Minibinder design against molybdenum cofactor biosynthesis protein E

A tyrosine in a surface loop is the landmark of this site on molybdenum cofactor biosynthesis protein E from Lactobacillaceae. A helix bearing methionine and lysine follows it, and two tryptophans lie on strands nearby. The starting design is a helical minibinder of 83 residues. All structures and binding effects described here are computed predictions, and none is measured.

Target sequence: MSLIKITDQPINTDELTKSLIHPEFGGVDIFIGNIRKFTDEIETEKIEYTTYKKMAEKEMQKLADKVLAKGMDVVMVHRVGELKLADVAVFIGVAAPHRAEAFENCQFLIDQLKETVPIWKKEYDKDKIRWGGLGE

Starting binder sequence: QENIEELMKKFKKILKKYPAEVKDVLRFVLEDDDADEEDVVMAVMMVLYKKFPKNGISPEELPKLYSEAPDELLKLIAEVVKQ

The predicted pose of the binder on its target:
Amino acid sequence: MSLIKITDQPINTDELTKSLIHPEFGGVDIFIGNIRKFTDEIETEKIEYTTYKKMAEKEMQKLADKVLAKGMDVVMVHRVGELKLADVAVFIGVAAPHRAEAFENCQFLIDQLKETVPIWKKEYDKDKIRWGGLGE
Amino acid sequence: QENIEELMKKFKKILKKYPAEVKDVLRFVLEDDDADEEDVVMAVMMVLYKKFPKNGISPEELPKLYSEAPDELLKLIAEVVKQ
Repeated sequence: MSLIKITDQPINTDELTKSLIHPEFGGVDIFIGNIRKFTDEIETEKIEYTTYKKMAEKEMQKLADKVLAKGMDVVMVHRVGELKLADVAVFIGVAAPHRAEAFENCQFLIDQLKETVPIWKKEYDKDKIRWGGLGE
Repeated sequence: QENIEELMKKFKKILKKYPAEVKDVLRFVLEDDDADEEDVVMAVMMVLYKKFPKNGISPEELPKLYSEAPDELLKLIAEVVKQ
């Protein structure tokens, strides 16, 4: 089972976490990326994310399919639009038979998402605007 | 302003270097009835994402270019595709 979504709505982490609990799986690993106030010494006020939703979801599904082929469940949700401090930008979850597989595949998904799926971010810092995207 | 004009020249050169990739992604976008002009520009940038650093446009410069010159980028894409 996979849930792959680009959304302009707040991410419901409780609901997504519960969706990964199933009797077949003894391990769930979750990565939550949220908007933090400081990146090193840079103070961020808000971030705007943009992407082409249909193409991004297609690329995210390709990543998820590699993990689904191993018999695991996958959730990958990324929020777009304007996000404020502490808002959740991304939720990655993997449910697996054992914890080692959950850890390995959850890390694979977040690393590959950041490396291969273009989701642009525009960071509004206290003193400047920064742009970023893949590989950030 | 000068930075954007230089980036536009580099962007045009990259579009001309990878015409098959550009045409393929534009066919994908044309099949999406919900796609708008911003999606066209974004899709072209997404399919060529790994090509830009090799040709002098850093990953940080792409969203800047997209944010500051979207109409010019769309015109440039249309110009290159017609050839």

In the starting model, the target's Y52 is surrounded by binder residues: F28 and V29 from helix 2, D39, M42, A43 and M46 from helix 3, and the loop residue D32, which hydrogen-bonds to it. Further along, the binder's M42, Y49, L62 and P63 lie against the target's W120, and binder S67 hydrogen-bonds to target K122. Every replacement is in the binder, and each variant is compared with the baseline, the best design up to that point.

L62->V comes out about level with the baseline in the prediction. The helix 4 leucine rests on the target's W120, and the shorter valine still reaches the ring, although binder M46 loses touch with target A56. A smaller hydrophobic side chain appears to be enough here. The baseline is unchanged.

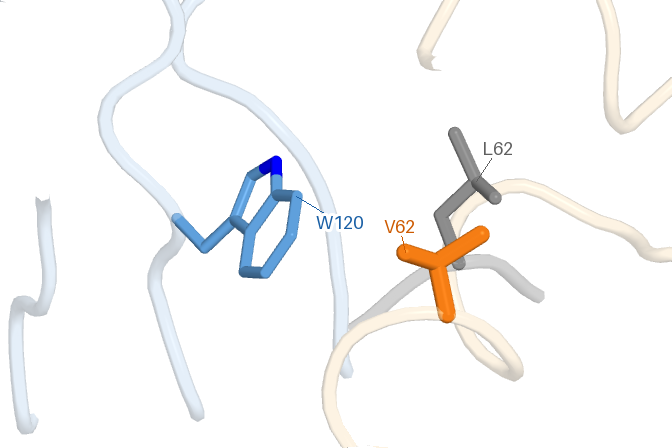
L62->V beside the target's W120, with the old side chain in gray, the new one in orange and target residues in blue. Throughout, dashed lines are the polar contacts of just the one model drawn; a bond that most other predictions lack is treated as absent in the text.

F28->R/D32->E falls far behind in the prediction, and no reliable bound arrangement emerges. In the baseline, F28 lies across the target's Y52, K54, M55 and K58, while D32 hydrogen-bonds to Y52 and touches K54. Arginine would put a positive charge beside the lysines, and the longer glutamate could misplace the hydrogen bond. Either might be responsible, and neither is kept.

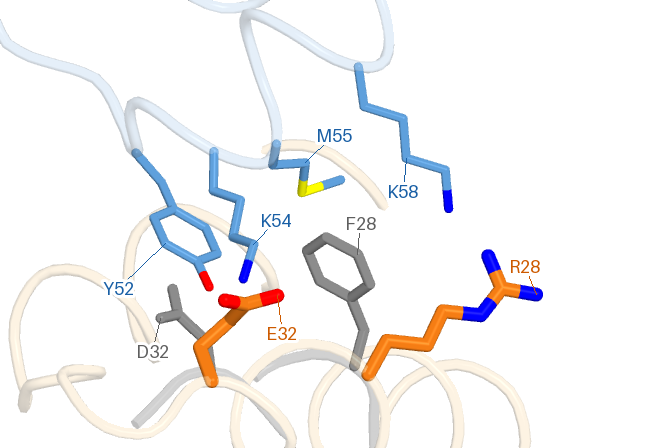
F28->R/D32->E laid onto the earlier design's pose, with the target's Y52, K54, M55 and K58.

With A43->T/K64->G, the design comes out behind in the prediction and its placement on the target is uncertain. A43 sits against the target's Y52, where a branched, polar threonine may fit poorly. K64 has no consistent target contact, but glycine could loosen helix 4. The two effects cannot be separated.

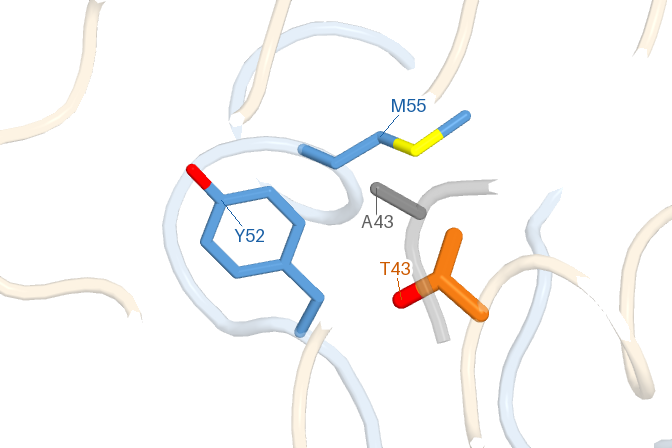
A43->T with the target's Y52 and M55.

V25->W puts the design far behind in the prediction. The helix 2 valine packs against the target's M55, whereas the tryptophan variant cannot be placed with confidence. The likely explanation is that the large indole ring needs more room than this contact offers.

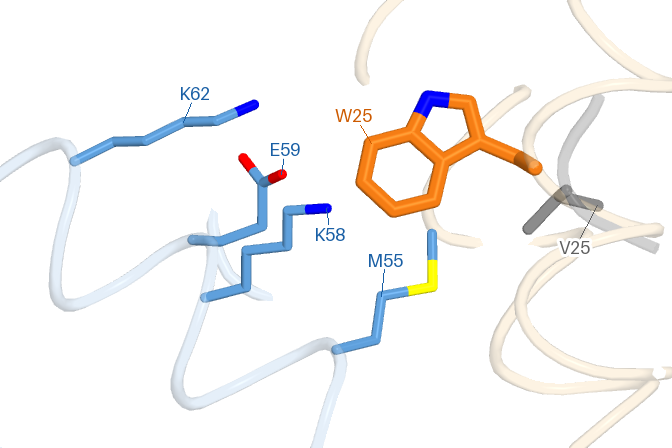
V25->W with the target's M55, K58, E59 and K62.

Y49->I comes out behind in the prediction, without a dependable model of the complex. From helix 3, the tyrosine reaches the target's P118, W120 and L134. Isoleucine remains hydrophobic but is shorter and has neither a flat ring nor a hydroxyl, so it probably cannot cover the same surface.

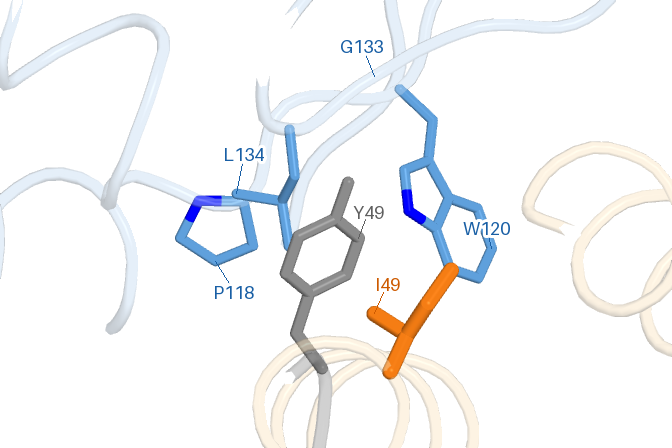
Y49->I with the target's P118, W120, G133 and L134.

A43->L lands far behind in the prediction, and its binding mode is unresolved. Alanine meets the target's Y52 with only a methyl group. Since both threonine and leucine appear in poorer variants, the simplest reading is that space is tight here, whatever the polarity of the side chain.

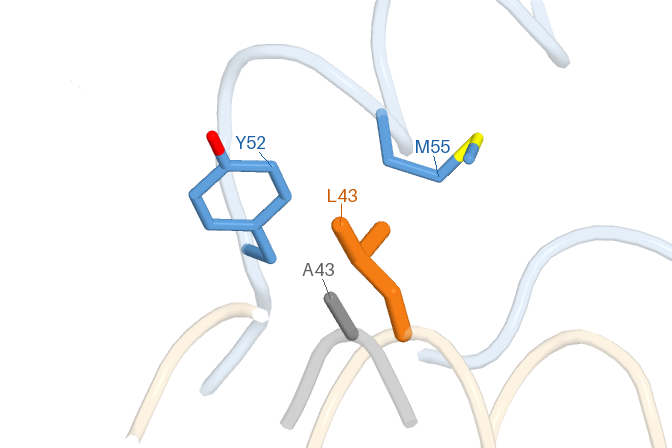
A43->L with the target's Y52 and M55.

For V29->F, the prediction puts the variant far behind and finds no convincing fit. V29 touches the target's Y52 from helix 2. Aromatic rings often pack well together, but this tyrosine is already closely surrounded, and an added ring plausibly crowds it. The valine stays.

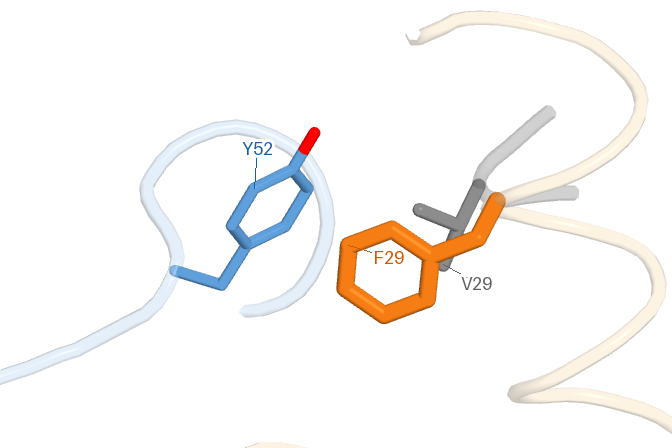
V29->F beside the target's Y52.

A43->L/P63->M also comes out far behind in the prediction, with no trustworthy placement. In the baseline, A43 contacts the target's Y52 and P63 contacts its W120 and W131. A43->L alone causes a setback of this kind, so the pair says little about methionine at position 63.

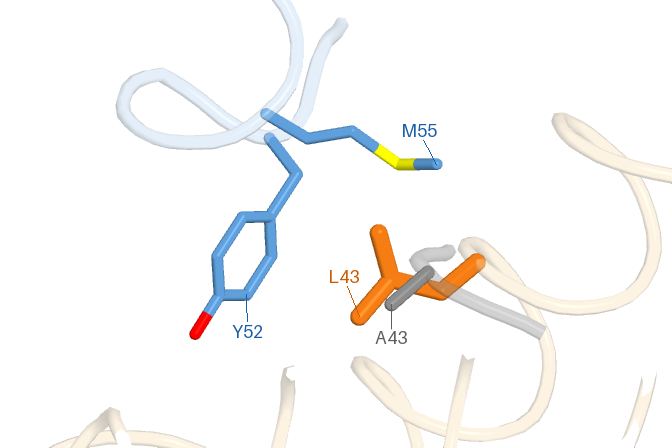
A43->L, from the paired variant, with the target's Y52 and M55.

M46->L/E60->I ends up behind in the prediction, and the model does not settle on a clear complex. M46 extends from helix 3 to the target's Y52, M55, A56 and P118, while E60 only grazes its W131. Branched leucine may follow that uneven surface less easily than flexible methionine, but the loss of the helix 4 glutamate could also matter.

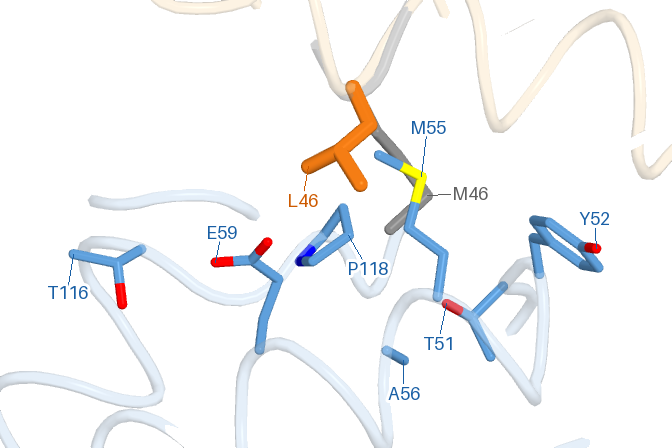
M46->L among the target's T51, Y52, M55, A56, E59, T116 and P118.

The prediction places M46->S/L62->E behind the baseline, again with an uncertain binding mode. Serine gives up the methionine's reach toward the target's Y52, M55, A56 and P118, and glutamate brings a charge to where leucine rests on its W120. Making both hydrophobic contacts polar is a plausible cause, though the share of each is unknown.

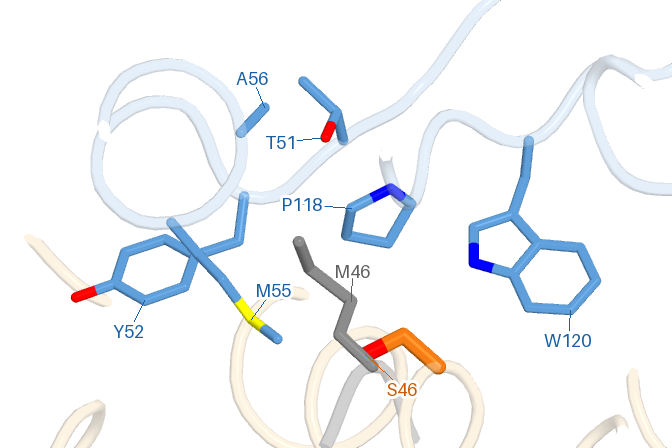
M46->S among the target's T51, Y52, M55, A56, P118 and W120.

L62->I/K64->H makes no clear difference in the prediction. Isoleucine keeps the contact with the target's W120, as valine does, and histidine just brushes its W131 where the lysine has no lasting contact. Position 62 seems indifferent among these aliphatic side chains. The starting design remains the baseline.

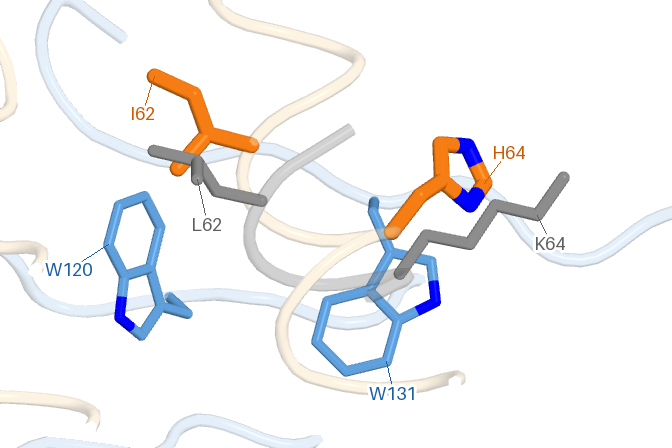
L62->I/K64->H with the target's W120 and W131.

P59->V/P63->M comes out far ahead in the prediction. P59 has no stable target contact, but V59 packs against the target's G132, and M63 takes over the proline's contacts with W120 and W131. The surroundings adjust too: binder M46 reaches W120, E60 settles on W131 and Y49 hydrogen-bonds to the backbone of target E115, while L62 leaves W120.

Removing the prolines may let helix 4 sit better on the target's strands, and flexible methionine is well suited to tryptophan rings. The gain belongs to the pair, since neither replacement is tested alone. Both are carried into the new baseline.

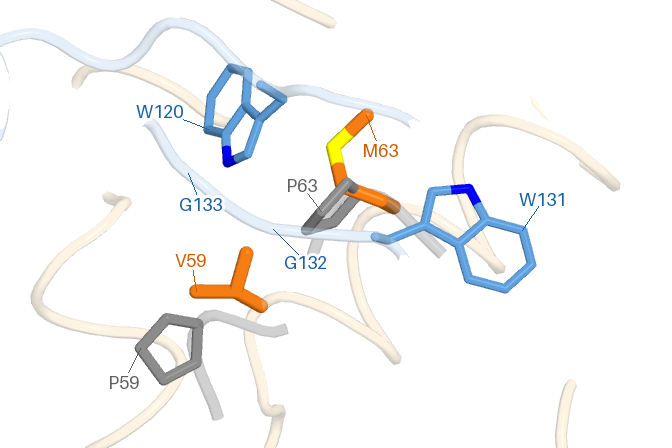
P59->V/P63->M with the target's W120, W131, G132 and G133.

A35->K/Y49->W comes out behind this baseline in the prediction. The loop residue A35 touches the target's Y52, and lysine does not hold that contact. Tryptophan at 49 lies on the target's W120 and G133, giving up the tyrosine's contact with P118 and its hydrogen bond to E115. Binder M46 picks up T51 and V59 reaches both target tryptophans, but M42 loses T51 and Y52, and M46 loses A56. Weaker packing around Y52 may outweigh the additions, and either replacement could be the source.

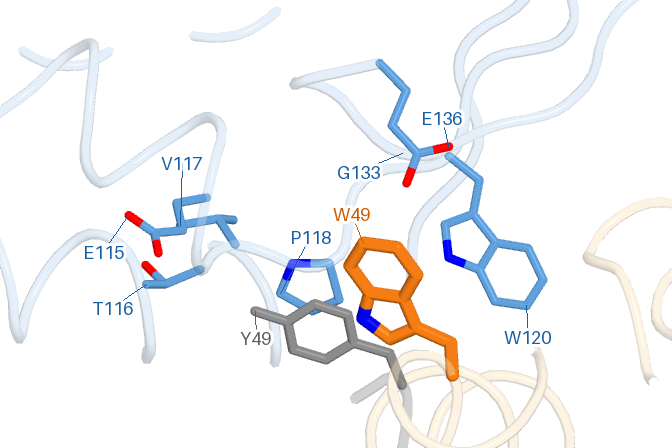
Y49->W with the target's E115, T116, V117, P118, W120, G133 and E136.

E60->Q leaves the prediction essentially even. Glutamine packs on the target's W131 as glutamate does, which suggests that this contact does not need a charge. The hydrogen bond from binder Y49 to the backbone of target E115 disappears at no evident cost. The baseline keeps E60.

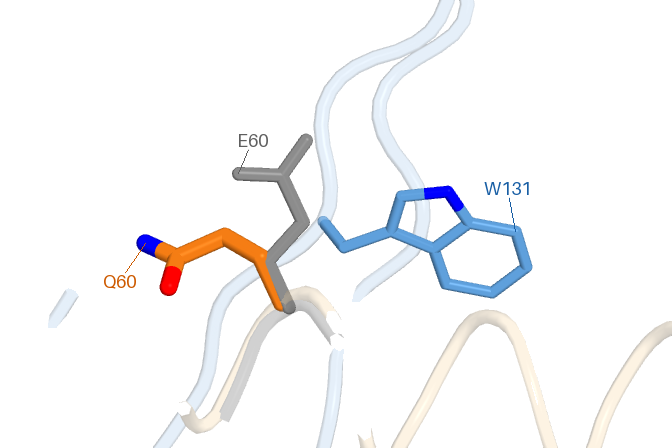
E60->Q beside the target's W131.

With M42->L, the design comes out ahead in the prediction. Leucine touches the same target residues as methionine, namely T50, T51, Y52 and W120, and the bond from binder Y49 to target E115 is lost. The contacts alone do not explain the gain, though the less flexible leucine may fill this space more snugly. L42 joins V59 and M63 in the baseline.

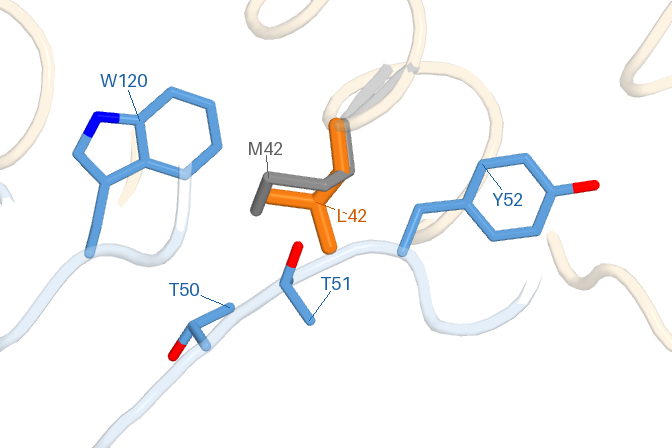
M42->L with the target's T50, T51, Y52 and W120.

M46->G/L48->N drops far behind in the prediction. M46 now packs on the target's Y52, M55, A56, P118 and W120, whereas glycine only skims M55, P118 and W120. Position 48 has no regular target contact in either form. Binder A35 loses Y52, and L42 and M63 both lose W120. In exchange, binder V59 reaches W120 and binder K50 forms a salt bridge with target E59. The gap at 46 may contribute, as may a weakened helix 3, since glycine and asparagine both favor helices less than the residues they replace.

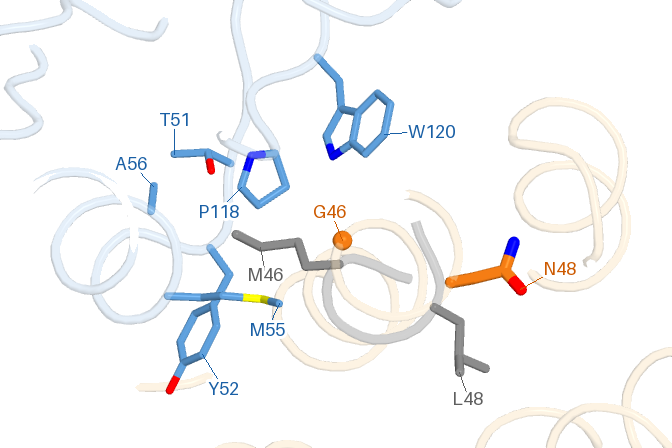
M46->G/L48->N with the target's T51, Y52, M55, A56, P118 and W120.

M45->I/M46->G finishes roughly level in the prediction. Isoleucine keeps the contact of M45 with the target's W120, and glycine again makes only faint contact. Binder Y49 regains its hydrogen bond to E115, V59 reaches W120 and S67 meets W131, while L42 loses W120, Y49 loses P118 and E60 loses W131. Removing the side chain at 46 can therefore be tolerated. Either I45 compensates for it, or L48->N accounts for much of the previous variant's loss. The baseline is retained.

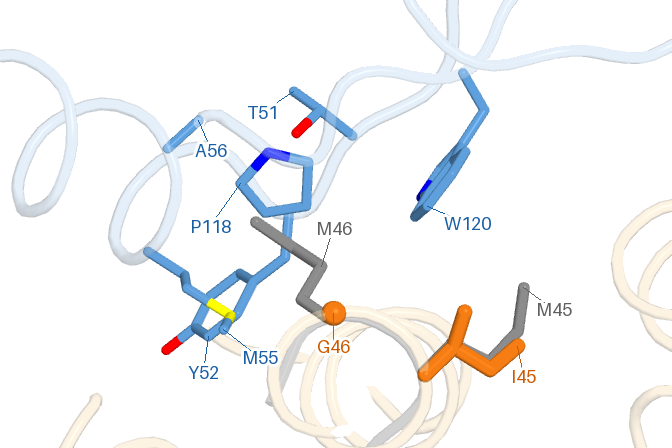
M45->I/M46->G with the target's T51, Y52, M55, A56, P118 and W120.

The best design overall is the starting binder with M42->L/P59->V/P63->M. It comes out far ahead of the start in the prediction, with a confidently modelled interface.

Final binder sequence: QENIEELMKKFKKILKKYPAEVKDVLRFVLEDDDADEEDVVLAVMMVLYKKFPKNGISVEELMKLYSEAPDELLKLIAEVVKQ

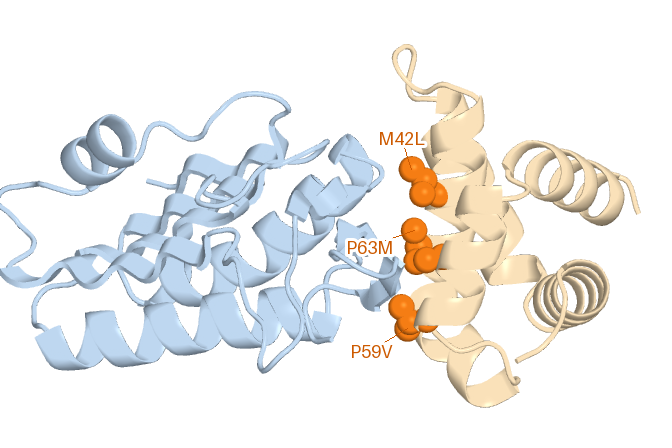
The whole final complex, with the target in pale blue, the binder in pale orange and the side chains that differ from the start as orange spheres.

Around the target's Y52 and M55, the predictions favor a close fit with little added bulk: valine at binder positions 25 and 29, alanine at 43, and leucine over methionine at 42. They also favor keeping F28 and the hydrogen-bonding D32, which are only tested together. Aromatic rings at 25 or 29, leucine at 43, and arginine at 28 combined with glutamate at 32 are the changes to avoid.

Across the target's P118 and W120, the predictions support keeping binder Y49, although its hydrogen bond to E115 appears dispensable. Methionine at 46 links this patch to Y52 and is the safest choice there, even though glycine is tolerated alongside I45. Making 46 and 62 polar together, or pairing G46 with N48, is disfavored.

Along the target's W120, W131 and G132, the predictions favor V59 and M63 together in place of the helix 4 prolines. Binder position 60 accepts glutamate or glutamine, and in the starting design position 62 accepts leucine, valine or isoleucine. Overall, the predicted preference is for compact side chains around the target's tyrosine and adaptable hydrophobic packing over its tryptophans.